Researcher: The target is a bacterial 4Fe-4S ferredoxin iron-sulfur binding domain-containing protein.

Target sequence: MEQFEGPFLLVDPQRCMGCHTCELACAAAHTRAGSIIGAVLARERLHRRNRVVQVDGVKLPVQCRQCQDAPCVRVCPTGATYRTETYTAVDQARCIGCRLCMMVCPFGAIHVATTTVAGQERRAAFKCDLCVNRLGGPACVAACPTQALSLRYPQQEADRASQAAARQFLRSLASQPQLGS

Starting minibinder sequence: SRGEEIALEAHEKDQKEMEERLKEMVKKGLFSKKEAKKIRRHLRNYKKNSREIIKIAYEEMGITDPEEIEMLRYSSSAEELKILKRLVKANQ

Here is the predicted structure of the unmutated complex.
């Protein structure tokens, strides 16, 4: 049986310098103004859907892992959180602001905050949507100055792992004259 | 103001930490000298522009919300700073 395995964001912690640029790009990409300063001037709310955290002196971004069998989907009483072919989505119009999804996420990747839904202010869940509707792809990837963030596909990563293992095997053969000199 | 002073101190601390981390990364061979030079220039521009953005937010716009200040503290675009200065002048 074939399952749809959507893309995910991969973080290389060795390349992250802790600049928070990914947070800014994420928040800005989800405003009408398209920028932090423009949103502040227009009195738009800013919602970081990923966050840079500091642990043991090291800063790195933490974001949604787009789980297939997602705890945030299982716990949602209204079906506001749901799995698509490519990502786990939030329909904020169905969200009642109960915070259950926030409490069960093992990565701390969901936040409940005030926003405007259908012209009214209310609490709703926010999480990474992989910027699926953005022509340039994920804003955080595009903005990262050190390329610590990248959009990856599970099949492409499996293929890369297989090629890496094959290359390592070929290198080991080259060091064993009786096998392949 | 006291809030402004705290935000400027946090900005300077953040910038110093990023510079030290980049130095360590270069020592470990994660970036070439050419890449590191480009990133350091970027960080210098961040320091200057974000510092000025913080001052304008407090002194000209009266923004004191901690979450907005935190986001502005990391904001460093020279293009956005130019736009902000223009808009502040237009409202005087």

All structures and binding effects here, however plausible, are computed rather than measured.

What comes of giving the binder tryptophan in place of Phe31 and lysine in place of Ile39?

Modeller: Predicted binding is essentially unchanged, so the starting design remains the parent sequence. Loop residue 31 keeps its contact with target Thr146 but leaves Arg15. In helix 2, lysine lies against target Met17 and Thr146 as isoleucine does, perhaps using its hydrocarbon stem, while binder Leu43 loses touch with Met17.

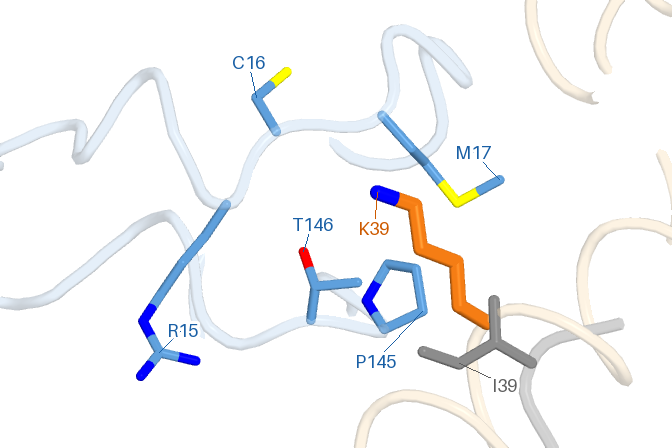
Lysine (orange) in place of binder Ile39 (gray), with target residues including Met17 and Thr146 in blue. In every panel, a dashed line is a polar contact in that particular model; the text follows the consensus of the predictions, so the two can differ.

Researcher: What about alanine in place of Tyr74, in helix 3?

Modeller: That is predicted to impair binding severely and is set aside. The tyrosine hydrogen-bonds to target His20 and rests against His20 and Leu24. A methyl group probably cannot reach that far, though the variant has no reliably modelled position on the target.

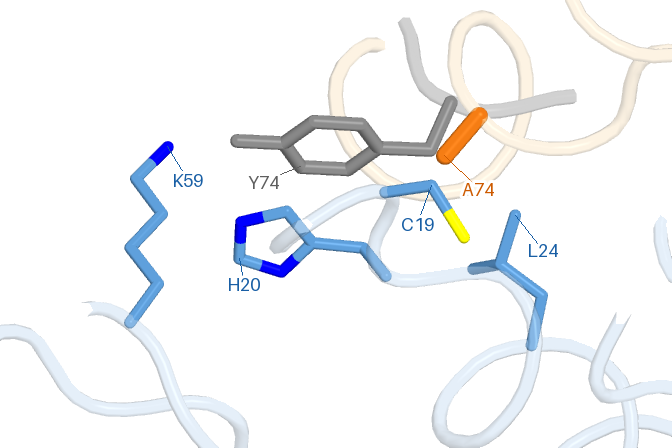
Alanine in place of binder Tyr74, with target His20 and Leu24.

Researcher: And aspartate in place of Glu68, with lysine in place of Glu80?

Modeller: This is expected to be a much weaker binder, so the parent sequence stands. Binder Glu68, in helix 3, touches target Val40, and Glu80, in helix 4, meets target Ser35 and Ile37. One substitution shortens a side chain and the other reverses a charge, but the new contacts are uncertain and the effects cannot be separated.

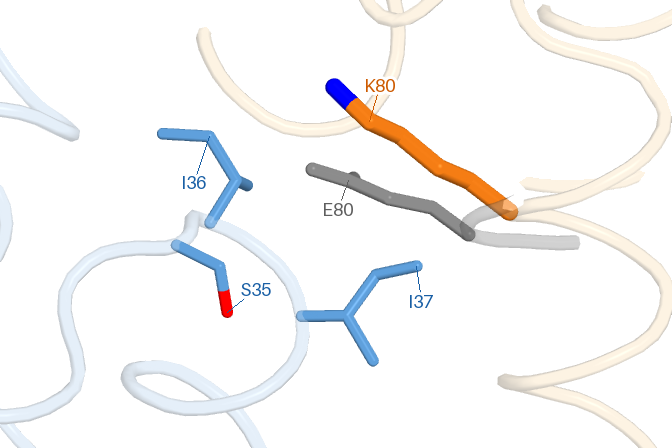
Lysine in place of binder Glu80, with target Ser35, Ile36 and Ile37.

Researcher: How does glutamine in place of Arg21 fare in helix 1?

Modeller: It is predicted to destabilize the complex greatly, and arginine stays. Arginine hydrogen-bonds to the target backbone at Pro13 and Cys16 while lying along Met17. Glutamine preserves the Cys16 and Met17 interactions but misses Pro13, suggesting that spanning these backbone carbonyls takes arginine's length and multiple donors.

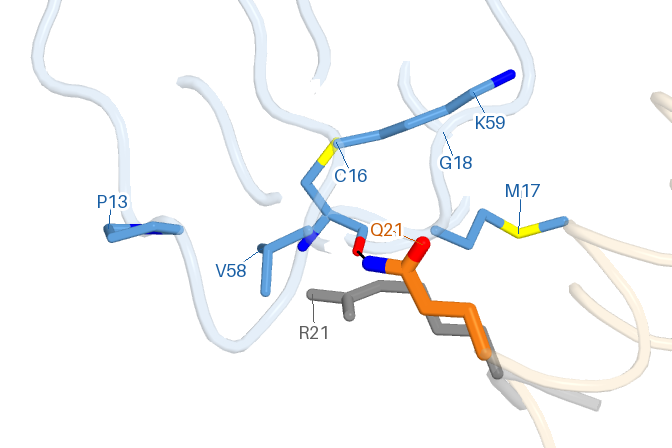
Glutamine in place of binder Arg21, with target Pro13, Cys16 and Met17.

Researcher: What does threonine in place of Tyr74 do?

Modeller: The substitution is computed to be unfavorable and is dropped. Threonine still touches target His20 and Leu24, but without the hydrogen bond. Binder Leu72 and Glu80 gain contacts, yet Met18 and Met25 lose some, and Glu70 loses its salt bridge to target Arg48. The cost may therefore be spread across the interface.

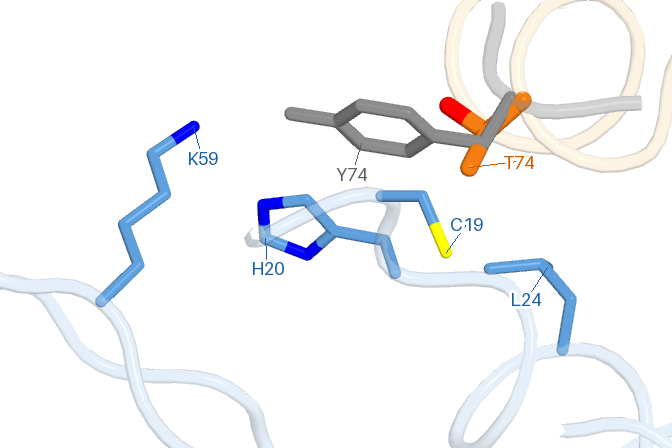
Threonine in place of binder Tyr74, with target His20 and Leu24.

Researcher: In the same helix, what about glutamine in place of Met71?

Modeller: It is predicted to diminish binding sharply, so methionine remains. Methionine nestles among target Leu24, Ala27, Ile36, Leu46 and Arg48, whereas glutamine touches only Leu46. Binder Glu70 also loses its salt bridge. A polar amide seems poorly suited to this largely hydrophobic patch.

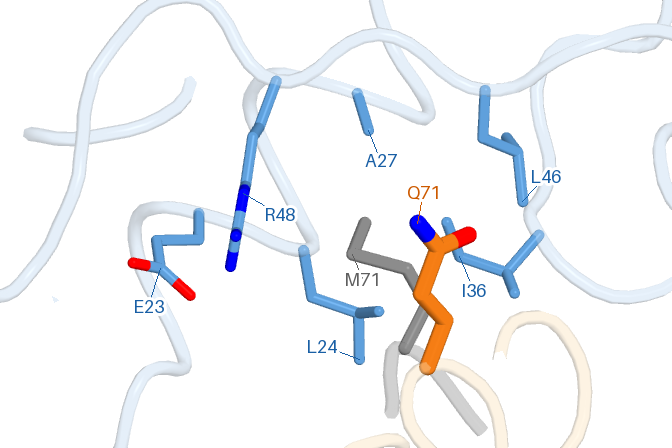
Glutamine in place of binder Met71, with target Leu24, Ala27, Ile36, Leu46 and Arg48.

Researcher: The next round puts arginine in place of Tyr74 and tyrosine in place of Glu80. What follows?

Modeller: The pair is computed to be about neutral and is not adopted. Arginine reproduces Tyr74's hydrogen bond to target His20 and its packing against His20 and Leu24, but approaches the target's positive Arg48 and Lys59. The new tyrosine keeps target Ile37 and loses Ser35, while binder Leu72 and Ile83 pick up target Val40 and Ile37, respectively. Gains and penalties may cancel.

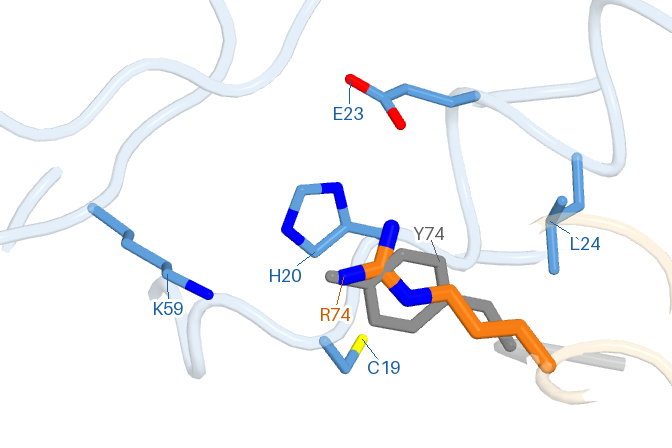
Arginine in place of binder Tyr74, with target His20, Leu24 and Lys59.

Researcher: What about alanine in place of Leu43 and tyrosine in place of Arg73?

Modeller: Together they are predicted to impair binding greatly, and neither is kept. Leucine, in helix 2, sits against target Met17, which alanine only grazes, and binder Met18 loses target Gly18. Position 73 has no consistent target contact either way. Leu43 also leaves Met17 in the neutral first round, so these contacts do not fully explain the result.

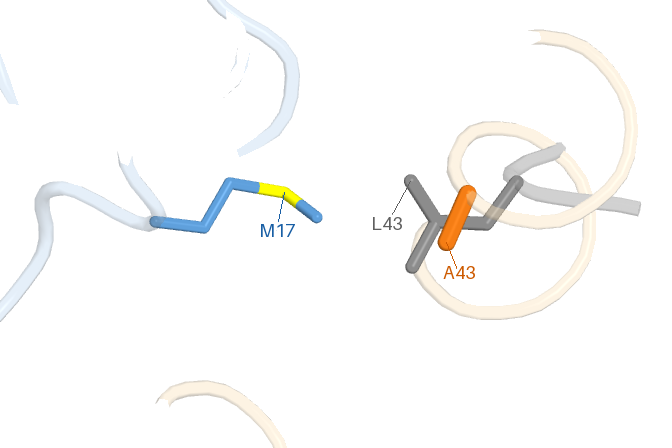
Alanine in place of binder Leu43, with target Met17.

Researcher: And isoleucine in place of Glu68?

Modeller: This is predicted to improve binding, and the variant becomes the parent sequence. Both side chains touch target Val40, but a branched hydrocarbon plausibly suits valine better than a carboxylate does. Binder Leu72 also comes to rest on target Ile36 and Ile37, extending the hydrophobic contact.

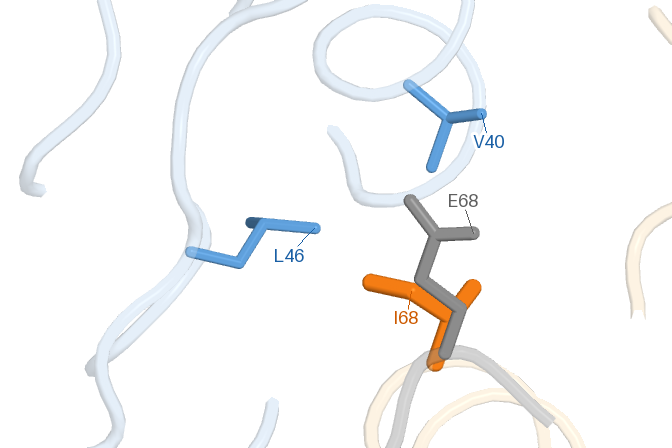
Isoleucine in place of binder Glu68, with target Val40 and Leu46.

Researcher: From there, what happens with glycine in place of Arg21 and asparagine in place of Ile68?

Modeller: A far weaker binder is expected, so both are discarded. Glycine gives up arginine's hold on target Pro13, Cys16 and Met17. Asparagine still meets target Val40 but is polar, and binder Leu72 leaves target Ile36 and Ile37. The salt bridge to target Lys59 shifts from binder Asp14 to Glu17. Either substitution could contribute to the decline.

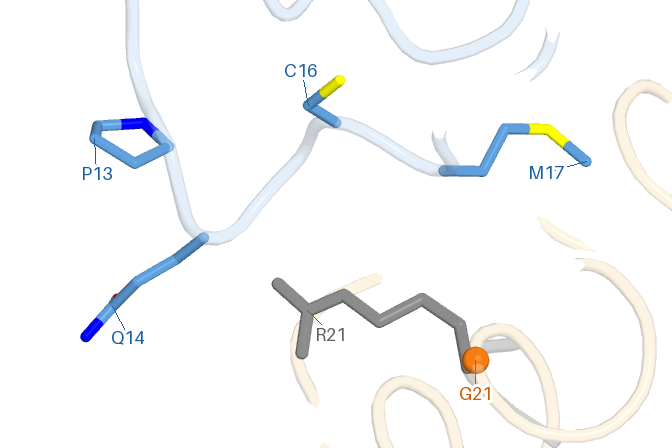
Glycine in place of binder Arg21, with target Pro13, Cys16 and Met17.

Researcher: How about serine in place of Met25, with glutamine in place of Tyr74?

Modeller: The combination is computed to be strongly unfavorable, leaving the parent sequence as it is. Methionine, in helix 1, covers target Arg15 and Met17, while serine merely brushes Gln14 and Met17. Glutamine touches target His20 but loses the hydrogen bond and the Leu24 contact. Binder Met18 and Ile39 also leave Met17 as binder Leu22 reaches it. Thinner packing in both regions is a likely cause.

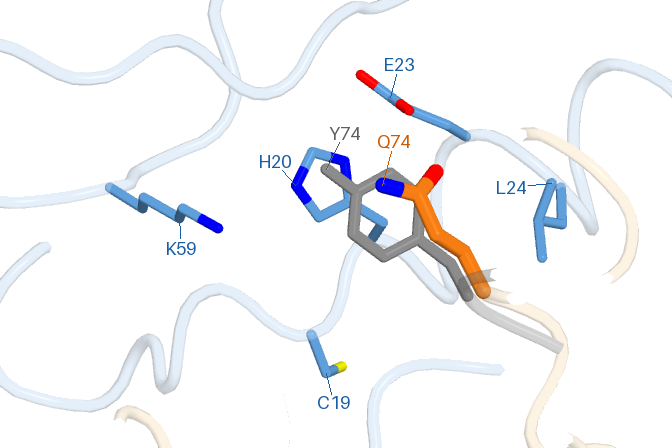
Glutamine in place of binder Tyr74, with target His20 and Leu24.

Researcher: What does leucine in place of Ser75 do, in the loop after helix 3?

Modeller: It is predicted to stabilize the complex and joins the parent sequence. Serine scarcely reaches target Leu24, whereas leucine fits against Leu24, Ile36 and Ile37, probably burying more hydrophobic surface. Binder His42 gains target Cys19 and Thr21. In exchange, binder Leu72 loosens from those isoleucines, and binder Tyr74 from Leu24.

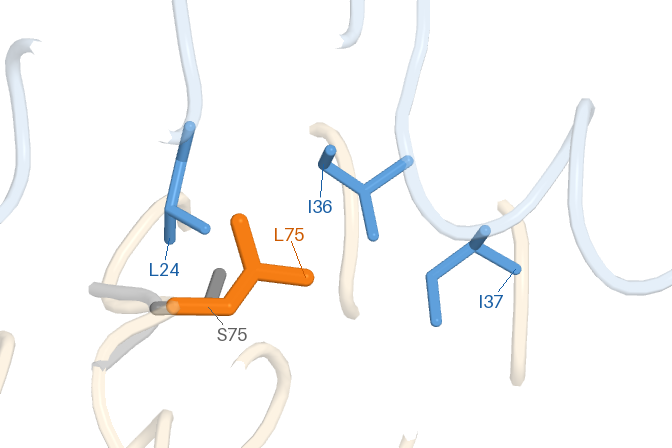
Leucine in place of binder Ser75, with target Leu24, Ile36 and Ile37.

Researcher: And valine in place of Met18, with serine in place of Tyr74?

Modeller: They are predicted to diminish binding drastically, and neither carries forward. In the parent sequence, Met18 extends from helix 1 to target Met17, Gly18 and Cys19, and Tyr74 leans on target His20. Both replacements may be too short, but the modelled complex is too uncertain to show their contacts.

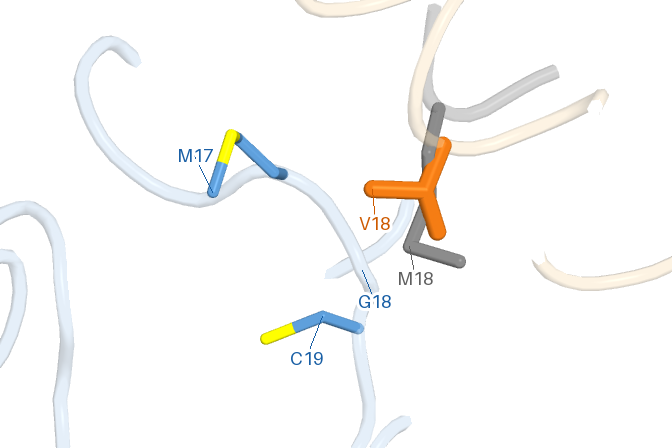
Valine in place of binder Met18, with target Met17, Gly18 and Cys19.

Researcher: What about leucine in place of Ile63 and leucine in place of Glu70?

Modeller: This variant is expected to be a weaker binder and is passed over. Loop residue 63 makes fuller contact with target Val40, but position 70, in helix 3, trades its salt bridge with target Arg48 for a glancing touch. The lost charge pairing may outweigh the added packing, though this round does not isolate it.

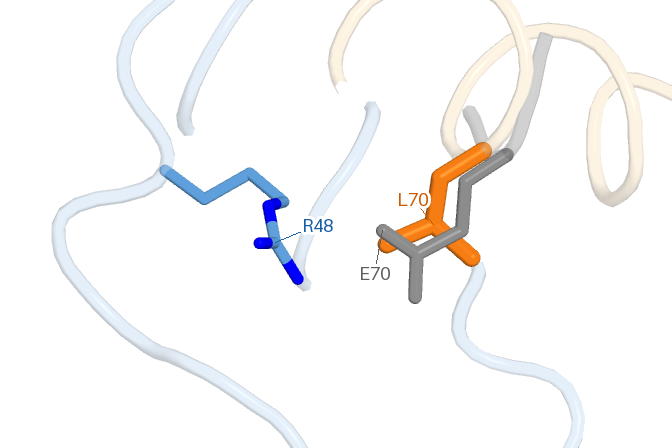
Leucine in place of binder Glu70, with target Arg48.

Researcher: And methionine in place of Tyr46, with phenylalanine in place of Leu72?

Modeller: The pair is predicted to boost binding, and both are retained. Where leucine only skims target Ile36 and Ile37, phenylalanine settles against them and Val40. Methionine, in helix 2, lightly touches target Cys19 and Thr21, where tyrosine has no lasting contact. Binder Met25 gains target Cys16, while binder Met18, Glu35 and His42 lose contacts with target Met17, Arg15 and Cys19, respectively. The ring's broader packing is a plausible contributor, but neither substitution can be credited alone.

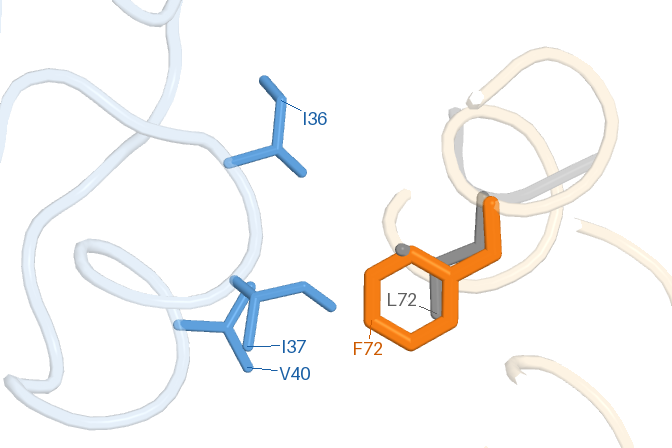
Phenylalanine in place of binder Leu72, with target Ile36, Ile37 and Val40.

Researcher: Which design ranks highest overall?

Modeller: The one carrying Met46, Ile68, Phe72 and Leu75. It is expected to be a much stronger binder than the starting design, and its interface is confidently predicted.

Its sequence: SRGEEIALEAHEKDQKEMEERLKEMVKKGLFSKKEAKKIRRHLRNMKKNSREIIKIAYEEMGITDPEIIEMFRYLSSAEELKILKRLVKANQ

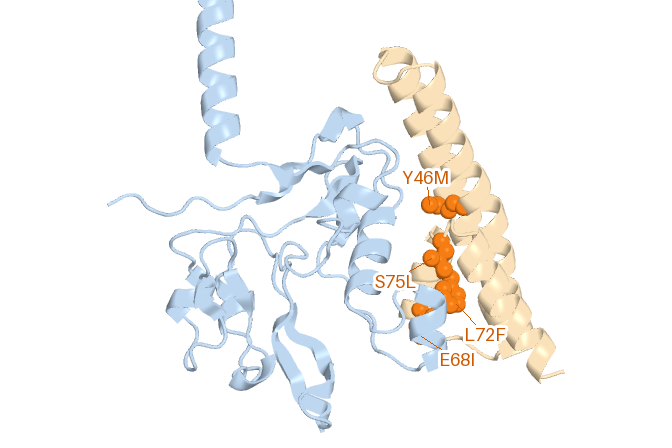
The final complex, with the target pale blue, the binder pale orange and side chains that differ from the start as orange spheres.

Researcher: So what does this target want from a binder?

Modeller: The predictions favor generous hydrophobic coverage of the target's Leu24, Ile36, Ile37, Val40, Leu41 and Leu46. Binder Ile68, Met71, Phe72 and Leu75 supply it, alongside Leu84 and Leu87. Along the target stretch from Pro13 to Cys19, they favor binder Arg21 hydrogen-bonding to the backbone, with nonpolar Met18, Met25 and Leu43 nearby.

Binder position 74 appears to need a long side chain against target His20. Tyrosine serves, even without its hydrogen bond in the final model, and arginine is tolerated in one pairing. An acidic residue at binder position 70 seems to suit target Arg48.

The predictions argue against shortening binder Arg21, putting a polar amide at 71 or placing a small residue at 74. Less certainly, since the evidence comes from paired substitutions, they discourage trimming positions 18, 25 and 43, removing the charge at 70 or reversing it at 80.